# Minibinder variants against Arabidopsis PTPMT2

The target was the tyrosine-protein phosphatase domain of phosphatidylglycerophosphate phosphatase PTPMT2 from Arabidopsis thaliana.

Target sequence: WWDQIDEYLLMGAVPFRKDVPRLKKLGVGGVITLNEPYETLVPSSLYSAYEMEHLVIPTRDYLFAPSIVDITLAVNFIHKNALLGKTTYVHCKAGRGRSTTVVLCYLIEHKSMTVAAAFEHVRSIRPRVLLHPSQRKVVEEFSRLQSP

Starting minibinder sequence: QPSGKWSREEAFLYIKDYLAENVDSEEKMTESEANSIFKEAREKSGMSRSEFRELVKSVKILFDEWFEERLDDPEDAADKEILSSYIEDYLKQL

Backbone model:
């Protein structure tokens, strides 16, 4: 239900509460939740009890994408934790669209990938990932801002 | 202050949160416990039979989506089957 995308980066589906200790054992020190509250299972207080920092960026499912500002916050959160040797877990409900948007932007900025290369990297690991047109548009915009 | 009946959203979250807690429990929720949760949510919300049926169907949809990526784990698959049967049996009675 989760996959490792990079040294300090995991992505996947919404965790169950029983998964929080498992994520801690994997070295997770930060969690990015892209869900709206109605579709989450793990309260922020449980992440805090395991000494995990929790960044919440509520994004409507399906046809919607996080804003460039929110993606930038998320990418900086991942990078900050990676510099401290802490793994970040990035998730939405199924770990295929909303979370992929953030993960691609991280790979573009910090691993110097093109949009196409980043997508193929993620798809080779997590074959069911799929970007809706609005999500693809946001990733392409983010890429242009990195490399004028 | 909402001191009276629960909103649809409050009833939904109540059922969702109880189901979420019992996905991970070592002691699994019994059908009687599940029915008590549905009954309390309906009573506290004051929803009609038809309104509450639609609420429970919405919870079932979210429940099925939670397990979509986890059916490879036999314990998660078993939990899905048990809780799914409780929801479906309640809907038949309602």
């Amino acid at each position: 239900w989760w996959d490792q995308i990079d040294e300090y980066l995991l992505m996947g589906a919404v965790p169950f509460r029983k998964d929080v200790p498992r994520l801690k054992k994997l070295g997770v020190g930060g969690v990015i939740t892209l869900n709206e509250p109605y579709e989450t299972l793990v309260p922020s207080s449980l992440y805090s009890a395991y000494e995990m920092e929790h960044l919440v960026i509520p994004t409507r499912d399906y046809l919607f994408a996080p804003s460039i500002v929110d993606i930038t916050l998320a990418v900086n959160f991942i990078h900050k934790n990676a510099l401290l040797g802490k793994t970040t877990y990035v998730h939405c409900k199924a770990g295929r669209g909303r979370s992929t948007t953030v993960v691609l932007c991280y790979l573009i900025e910090h691993k110097s990938m093109t949009v196409a290369a980043a997508f193929e990297h993620v798809r080779s690991i997590r074959p069911r990932v799929l970007l809706h047109p609005s999500q693809r548009k946001v990733v392409e915009e983010f890429s242009r801002l990195q490399s004028p | 202050q909402p001191s009276g009946k629960w909103s649809r959203e409050e009833a939904f979250l109540y059922i969702k949160d109880y189901l979420a807690e019992n996905v991970d429990s070592e002691e699994k929720m019994t059908e009687s416990e599940a029915n008590s949760i549905f009954k309390e949510a309906r009573e506290k919300s004051g929803m009609s039979r038809s309104e509450f049926r639609e609420l429970v169907k919405s919870v079932k949809i979210l429940f099925d989506e939670w397990f979509e990526e986890r059916l490879d784990d036999p314990e998660d698959a078993a939990d899905k089957e048990i809780l799914s049967s409780y929801i479906e049996d309640y809907l038949k009675q309602l």

All structures and binding effects described here were predicted by computation, and none was measured in an experiment.

## Round 1: D73E

The starting design served as the baseline, and its loop residue D73 had no consistent contact with the target. D73E was predicted to be tolerated without improving binding, so it was not kept. The longer side chain reached target R22, but this salt bridge may have been too exposed to water to contribute much.

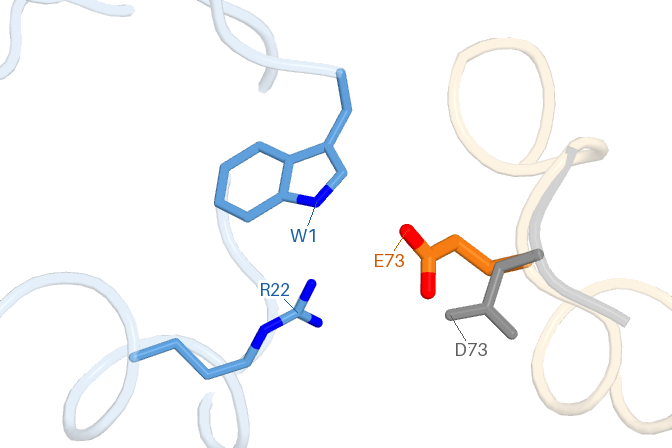
Binder D73E beside target W1 and R22, with the old side chain in gray, the new one in orange and target residues in blue. Throughout, dashed lines are the polar contacts of just the one model drawn; only those that persist from model to model count as bonds in the text.

## Round 2: E21D

E21D shortened an acidic side chain in binder helix 1 that only grazed target R17. Predicted binding stayed about the same, and the baseline was retained. D21 formed a salt bridge with target R17, although the unchanged charge probably left the overall attraction similar.

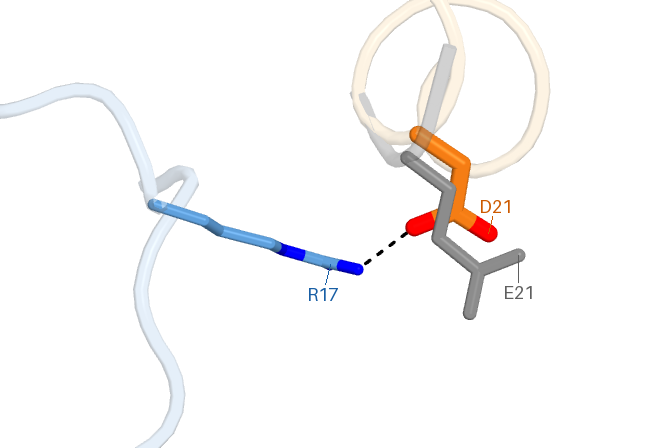
Binder E21D with target R17.

## Round 3: R70T/D76T

Threonine replaced both R70 and D76 of the binder. Loop residue R70 had rested against target W1 and F16 and paired with target D19, while lying near the target's positive K18 and R22. D76, in helix 4, had formed a salt bridge with target K18.

The variant was expected to be a far weaker binder and was dropped. It could not be placed reliably on the target. Lost charge pairing and packing were plausible causes, but the effects of the two replacements could not be separated.

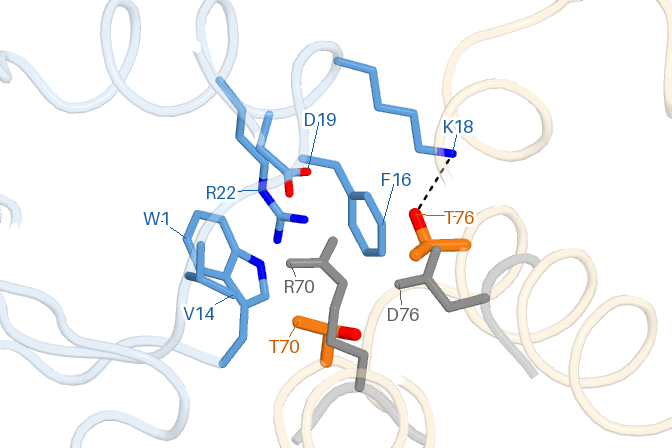
Binder R70T/D76T among target W1, V14, F16, K18, D19 and R22.

## Round 4: R70H

R70H changed only the binder arginine that touched target W1, F16 and D19. The replacement was predicted to weaken binding and was not adopted. No dependable bound structure emerged, but histidine is shorter and usually uncharged, so it would probably pair poorly with target D19.

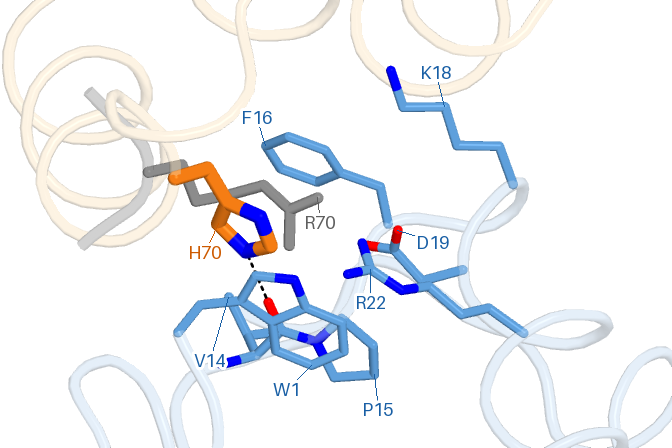
Binder R70H with nearby target residues, including W1, F16, K18, D19 and R22.

## Round 5: V59F

V59F enlarged a residue in binder helix 3 that made no persistent target contact. It was expected to leave affinity essentially unchanged, and the baseline stood. F59 did not engage the target either, which suggested that the position lay outside the interface.

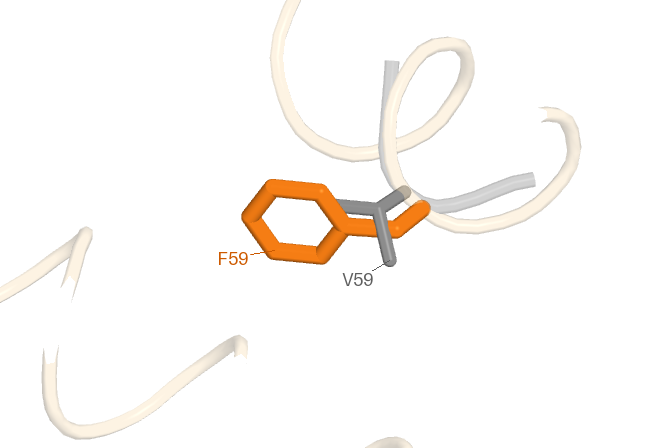
Binder V59F, with no target residue near enough to be drawn.

## Round 6: K16Q

K16, in binder helix 1, donated hydrogen bonds to the backbone of target P37 and T40. With K16Q, the design was predicted to bind more weakly, so lysine stayed. The variant's position on the target was uncertain. Glutamine can also donate hydrogen bonds, but it may have lacked the reach and charge to hold this loop's carbonyl groups.

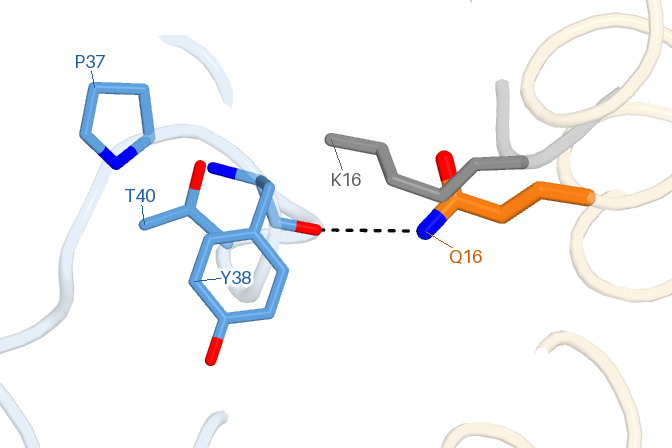
Binder K16Q beside target P37, Y38 and T40.

## Round 7: F12Y

F12Y added a hydroxyl to a ring in binder helix 1 that lay against target Y38. The change was predicted to be neutral and was not carried forward. Y12 preserved the ring contact, which likely explained the tolerance. Elsewhere, binder A20 met target L41, while binder L62 lost contact with target Y38.

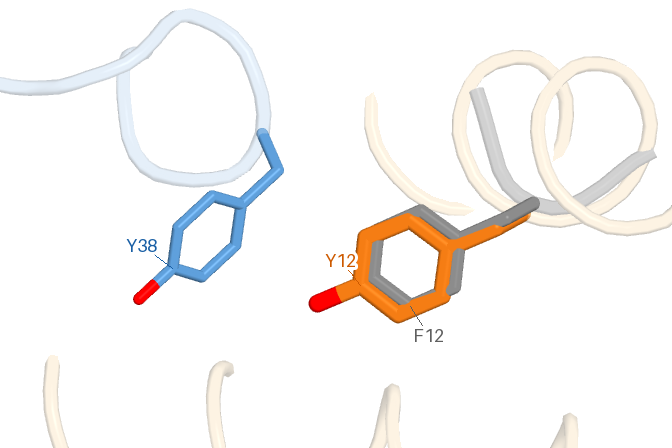
Binder F12Y with target Y38.

## Round 8: L13F

L13F put an aromatic ring in binder helix 1 where leucine had only brushed target Y38. The variant was expected to bind about as well as the baseline, which remained in place. F13 settled against target P37 and Y38, and the contacts did not explain why this extra packing brought no benefit.

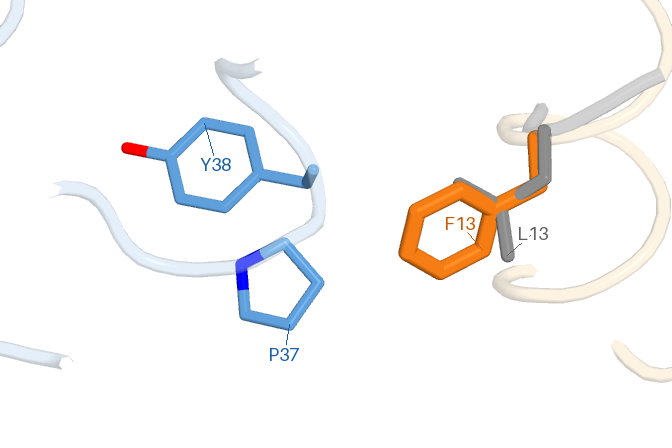
Binder L13F next to target P37 and Y38.

## Round 9: D24G

Binder loop residue D24 leaned on target R17 and hydrogen-bonded to the backbone of target R17 and K18. D24G, which removed its side chain, was predicted to strengthen binding and became the new baseline.

G24 had only a glancing contact with target K18. Binder A20 gained packing against target L41, and binder E68 lost its salt bridge with target R128. These contacts alone did not account for the gain. Glycine's backbone freedom may have relaxed the loop and let helix 1 sit more comfortably.

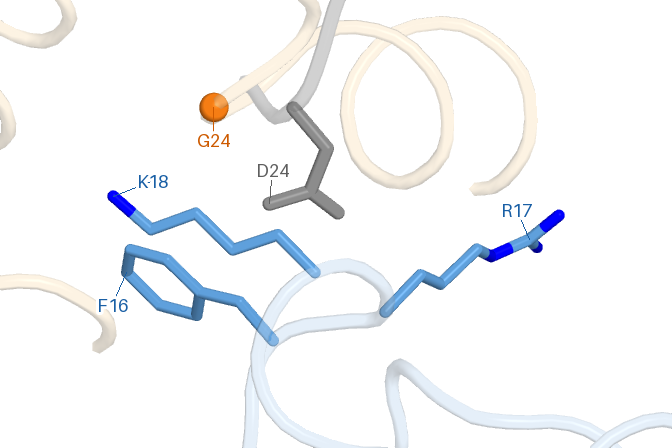
Binder D24G with target F16, R17 and K18.

## Round 10: A20I

On the D24G baseline, A20I enlarged the helix 1 alanine that touched target L41. It was expected to reduce affinity and was discarded. I20 still contacted target L41 but found no new partner, so its branched side chain may have crowded a space better suited to a methyl group.

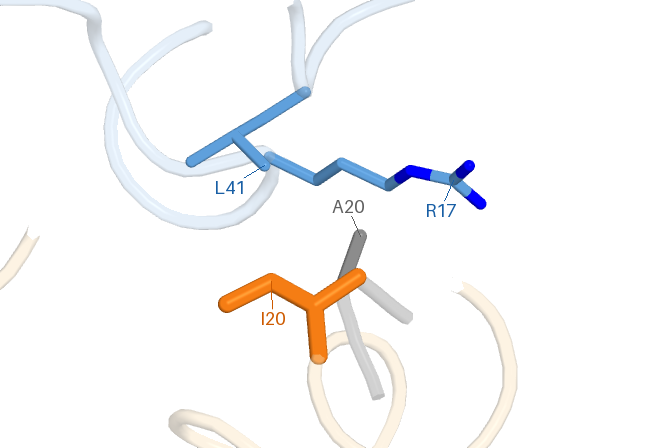
Binder A20I near target R17 and L41.

## Round 11: D73E

D73E was tried again on the D24G baseline, where binder D73 still lacked a regular target partner. Predicted affinity hardly moved, and the replacement was left out. As before, E73 paired with target R22 and binder D76 came against target F16, apparently with little net benefit.

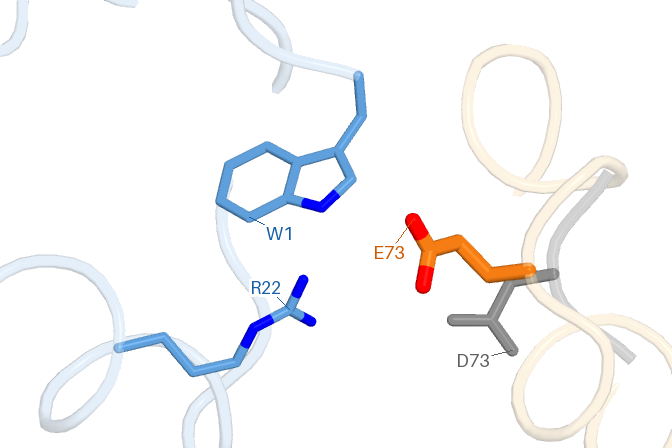
Binder D73E with target W1 and R22.

## Round 12: R70H

R70H was also repeated on this baseline, in which binder R70 retained its contacts with target W1, F16 and D19. The replacement was predicted to be damaging, and arginine was kept.

This time a bound structure could be interpreted. H70 touched target W1 and F16 and hydrogen-bonded to the backbone of target V14. Binder D73 paired with target K18, and binder D76 met target F16. The salt bridge to target D19 was gone, and its loss probably outweighed both the new contacts and any relief from nearby positive charges.

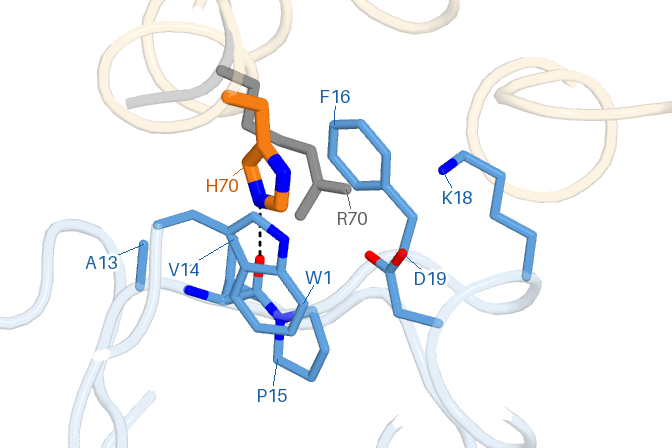
Binder R70H among target residues including W1, V14, F16, K18 and D19.

## Round 13: K16M/F67D

K16M replaced the binder lysine that now lay along target Y38 and hydrogen-bonded to the backbone of target T40. F67D replaced a helix 3 ring that rested on target F16. Together they were predicted to weaken binding severely, and neither was kept.

No reliable docking arrangement was found. Methionine's side chain cannot donate lysine's hydrogen bonds, and aspartate is a poor partner for a nonpolar ring, so either or both could have been responsible.

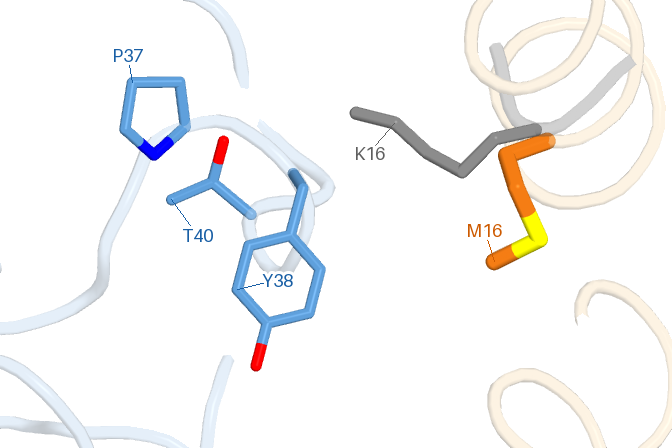
Binder K16M with target P37, Y38 and T40, shown with the variant overlaid on the earlier design's pose.

## Round 14: L13K/A20E

L13K/A20E introduced charges into binder helix 1, where L13 had touched target Y38 and A20 had touched target L41. The variant was predicted to bind much more weakly, leaving the baseline unchanged.

K13 made no lasting target contact, while E20 stayed against target L41 and formed a salt bridge with target R17. Lost nonpolar packing at position 13 and a larger, charged residue at position 20 may both have contributed.

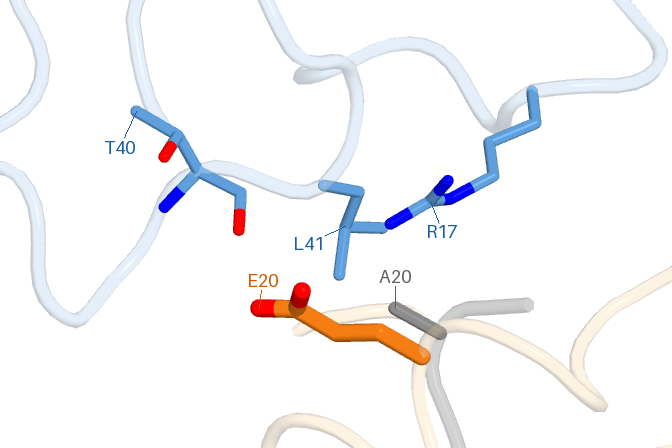
Binder A20E beside target R17, T40 and L41.

## Round 15: V23L/R70Y

V23L/R70Y altered two binder loop residues that contacted target F16, with R70 also engaging target W1 and D19. The pair was expected to reduce affinity sharply and was rejected. Its binding geometry remained unresolved. Tyrosine's inability to form the salt bridge with target D19 fitted the earlier results at position 70, although crowding by binder L23 could not be excluded.

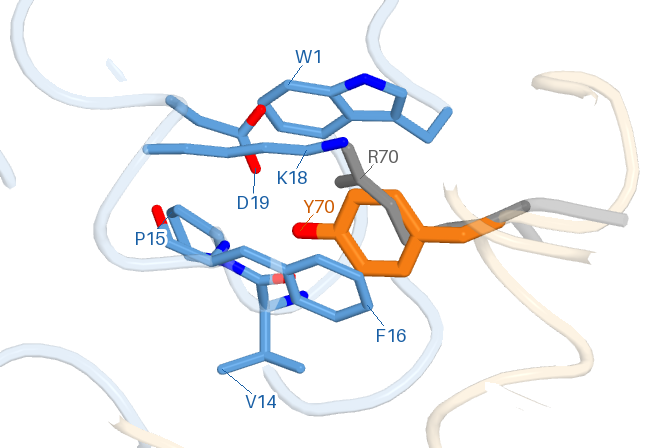
Binder R70Y near target residues including W1, F16, K18 and D19, with the variant superimposed on the earlier design's pose.

## Round 16: W66F

W66F placed a smaller aromatic residue in binder helix 3, where tryptophan had lain against target F16 and L41. This design was predicted to bind more tightly, making D24G/W66F the baseline.

F66 nestled among target V14, E39, L41 and K93, and binder F63 now reached target L41. The smaller ring probably fitted this site better and allowed neighboring parts of the helix to approach the target.

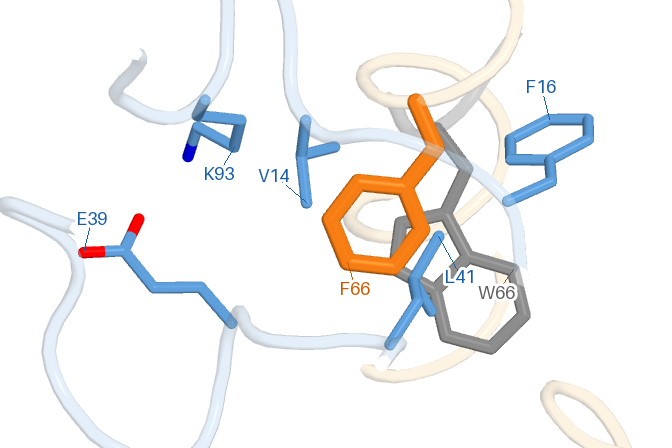
Binder W66F among target V14, F16, E39, L41 and K93.

## Round 17: D73E/D76Y

D73E/D76Y replaced two binder aspartates. D73 had no stable target contact, whereas D76 formed a salt bridge with target K18. The combination was predicted to be advantageous, and both replacements entered the baseline.

E73 paired with target R22, while Y76 laid its ring against target F16 and hydrogen-bonded to target D19. Binder R70 also no longer sat close to the like charge of target K18. Tyrosine plausibly suited this mixed aromatic and acidic surface. Because D73E alone had been neutral on earlier baselines, D76Y may have mattered more, but it was never tested alone and the two could have cooperated.

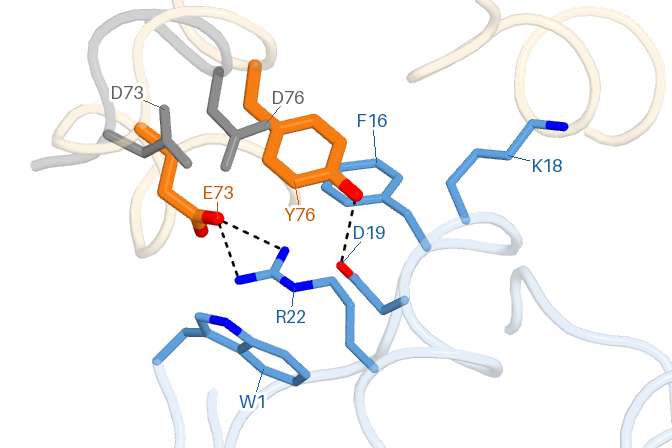
Binder D73E/D76Y with target W1, F16, K18, D19 and R22.

## Round 18: D17Y/R70W

D17Y/R70W added two aromatic residues to the binder. D17, in helix 1, had only skimmed target R17, while R70 still touched target W1 and F16 and paired with target D19. The result was expected to be a much weaker binder, and the baseline was retained.

The modelled complex was too uncertain to assign contacts. Loss of arginine's charge pairing was again a likely factor, though the share due to D17Y was unknown.

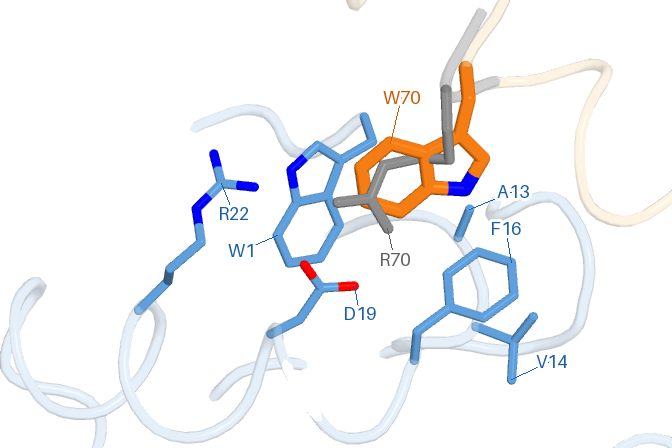
Binder R70W among target W1, A13, V14, F16, D19 and R22.

## The D24G/W66F/D73E/D76Y design

The best design overall carried D24G/W66F/D73E/D76Y. It was predicted to bind far more tightly than the starting design, and its interface was modelled with confidence.

Final sequence: QPSGKWSREEAFLYIKDYLAENVGSEEKMTESEANSIFKEAREKSGMSRSEFRELVKSVKILFDEFFEERLDEPEYAADKEILSSYIEDYLKQL

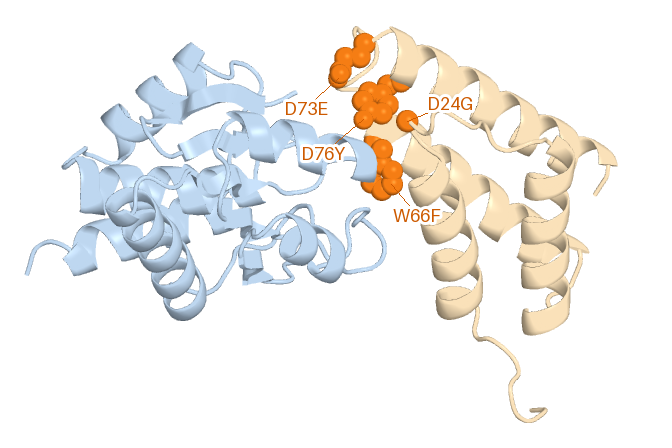
The whole final complex, with the target in pale blue, the binder in pale orange and side chains that differ from the start as orange spheres.

## What the predictions favored

The predictions favored nonpolar packing around target F16, Y38 and L41. Binder V23, F66, F67 and Y76 surrounded target F16, while binder F12, L13 and L62 covered target Y38. Binder A20, F63 and F66 met target L41. Fit seemed to matter more than bulk, since phenylalanine was preferred to tryptophan at binder position 66, alanine to isoleucine at 20, and glycine to aspartate at 24.

Among the polar residues, single replacements supported keeping binder K16 for its hydrogen bonds to the target backbone, and binder R70 for its salt bridge with target D19. Binder E73 and Y76 were favored as a pair. The binder's acidic E65, E68 and E69 complemented the target's basic patch of K93, R96 and R128, although their importance was not tested.

The predictions argued against replacing binder K16 or R70 and against enlarging A20. Variants that put charges at the binder's nonpolar positions 13, 20 or 67 also fared poorly, though each carried two replacements. Simply adding a salt bridge to target R17 or R22, or a larger ring at binder position 13 or 59, brought no predicted gain in affinity.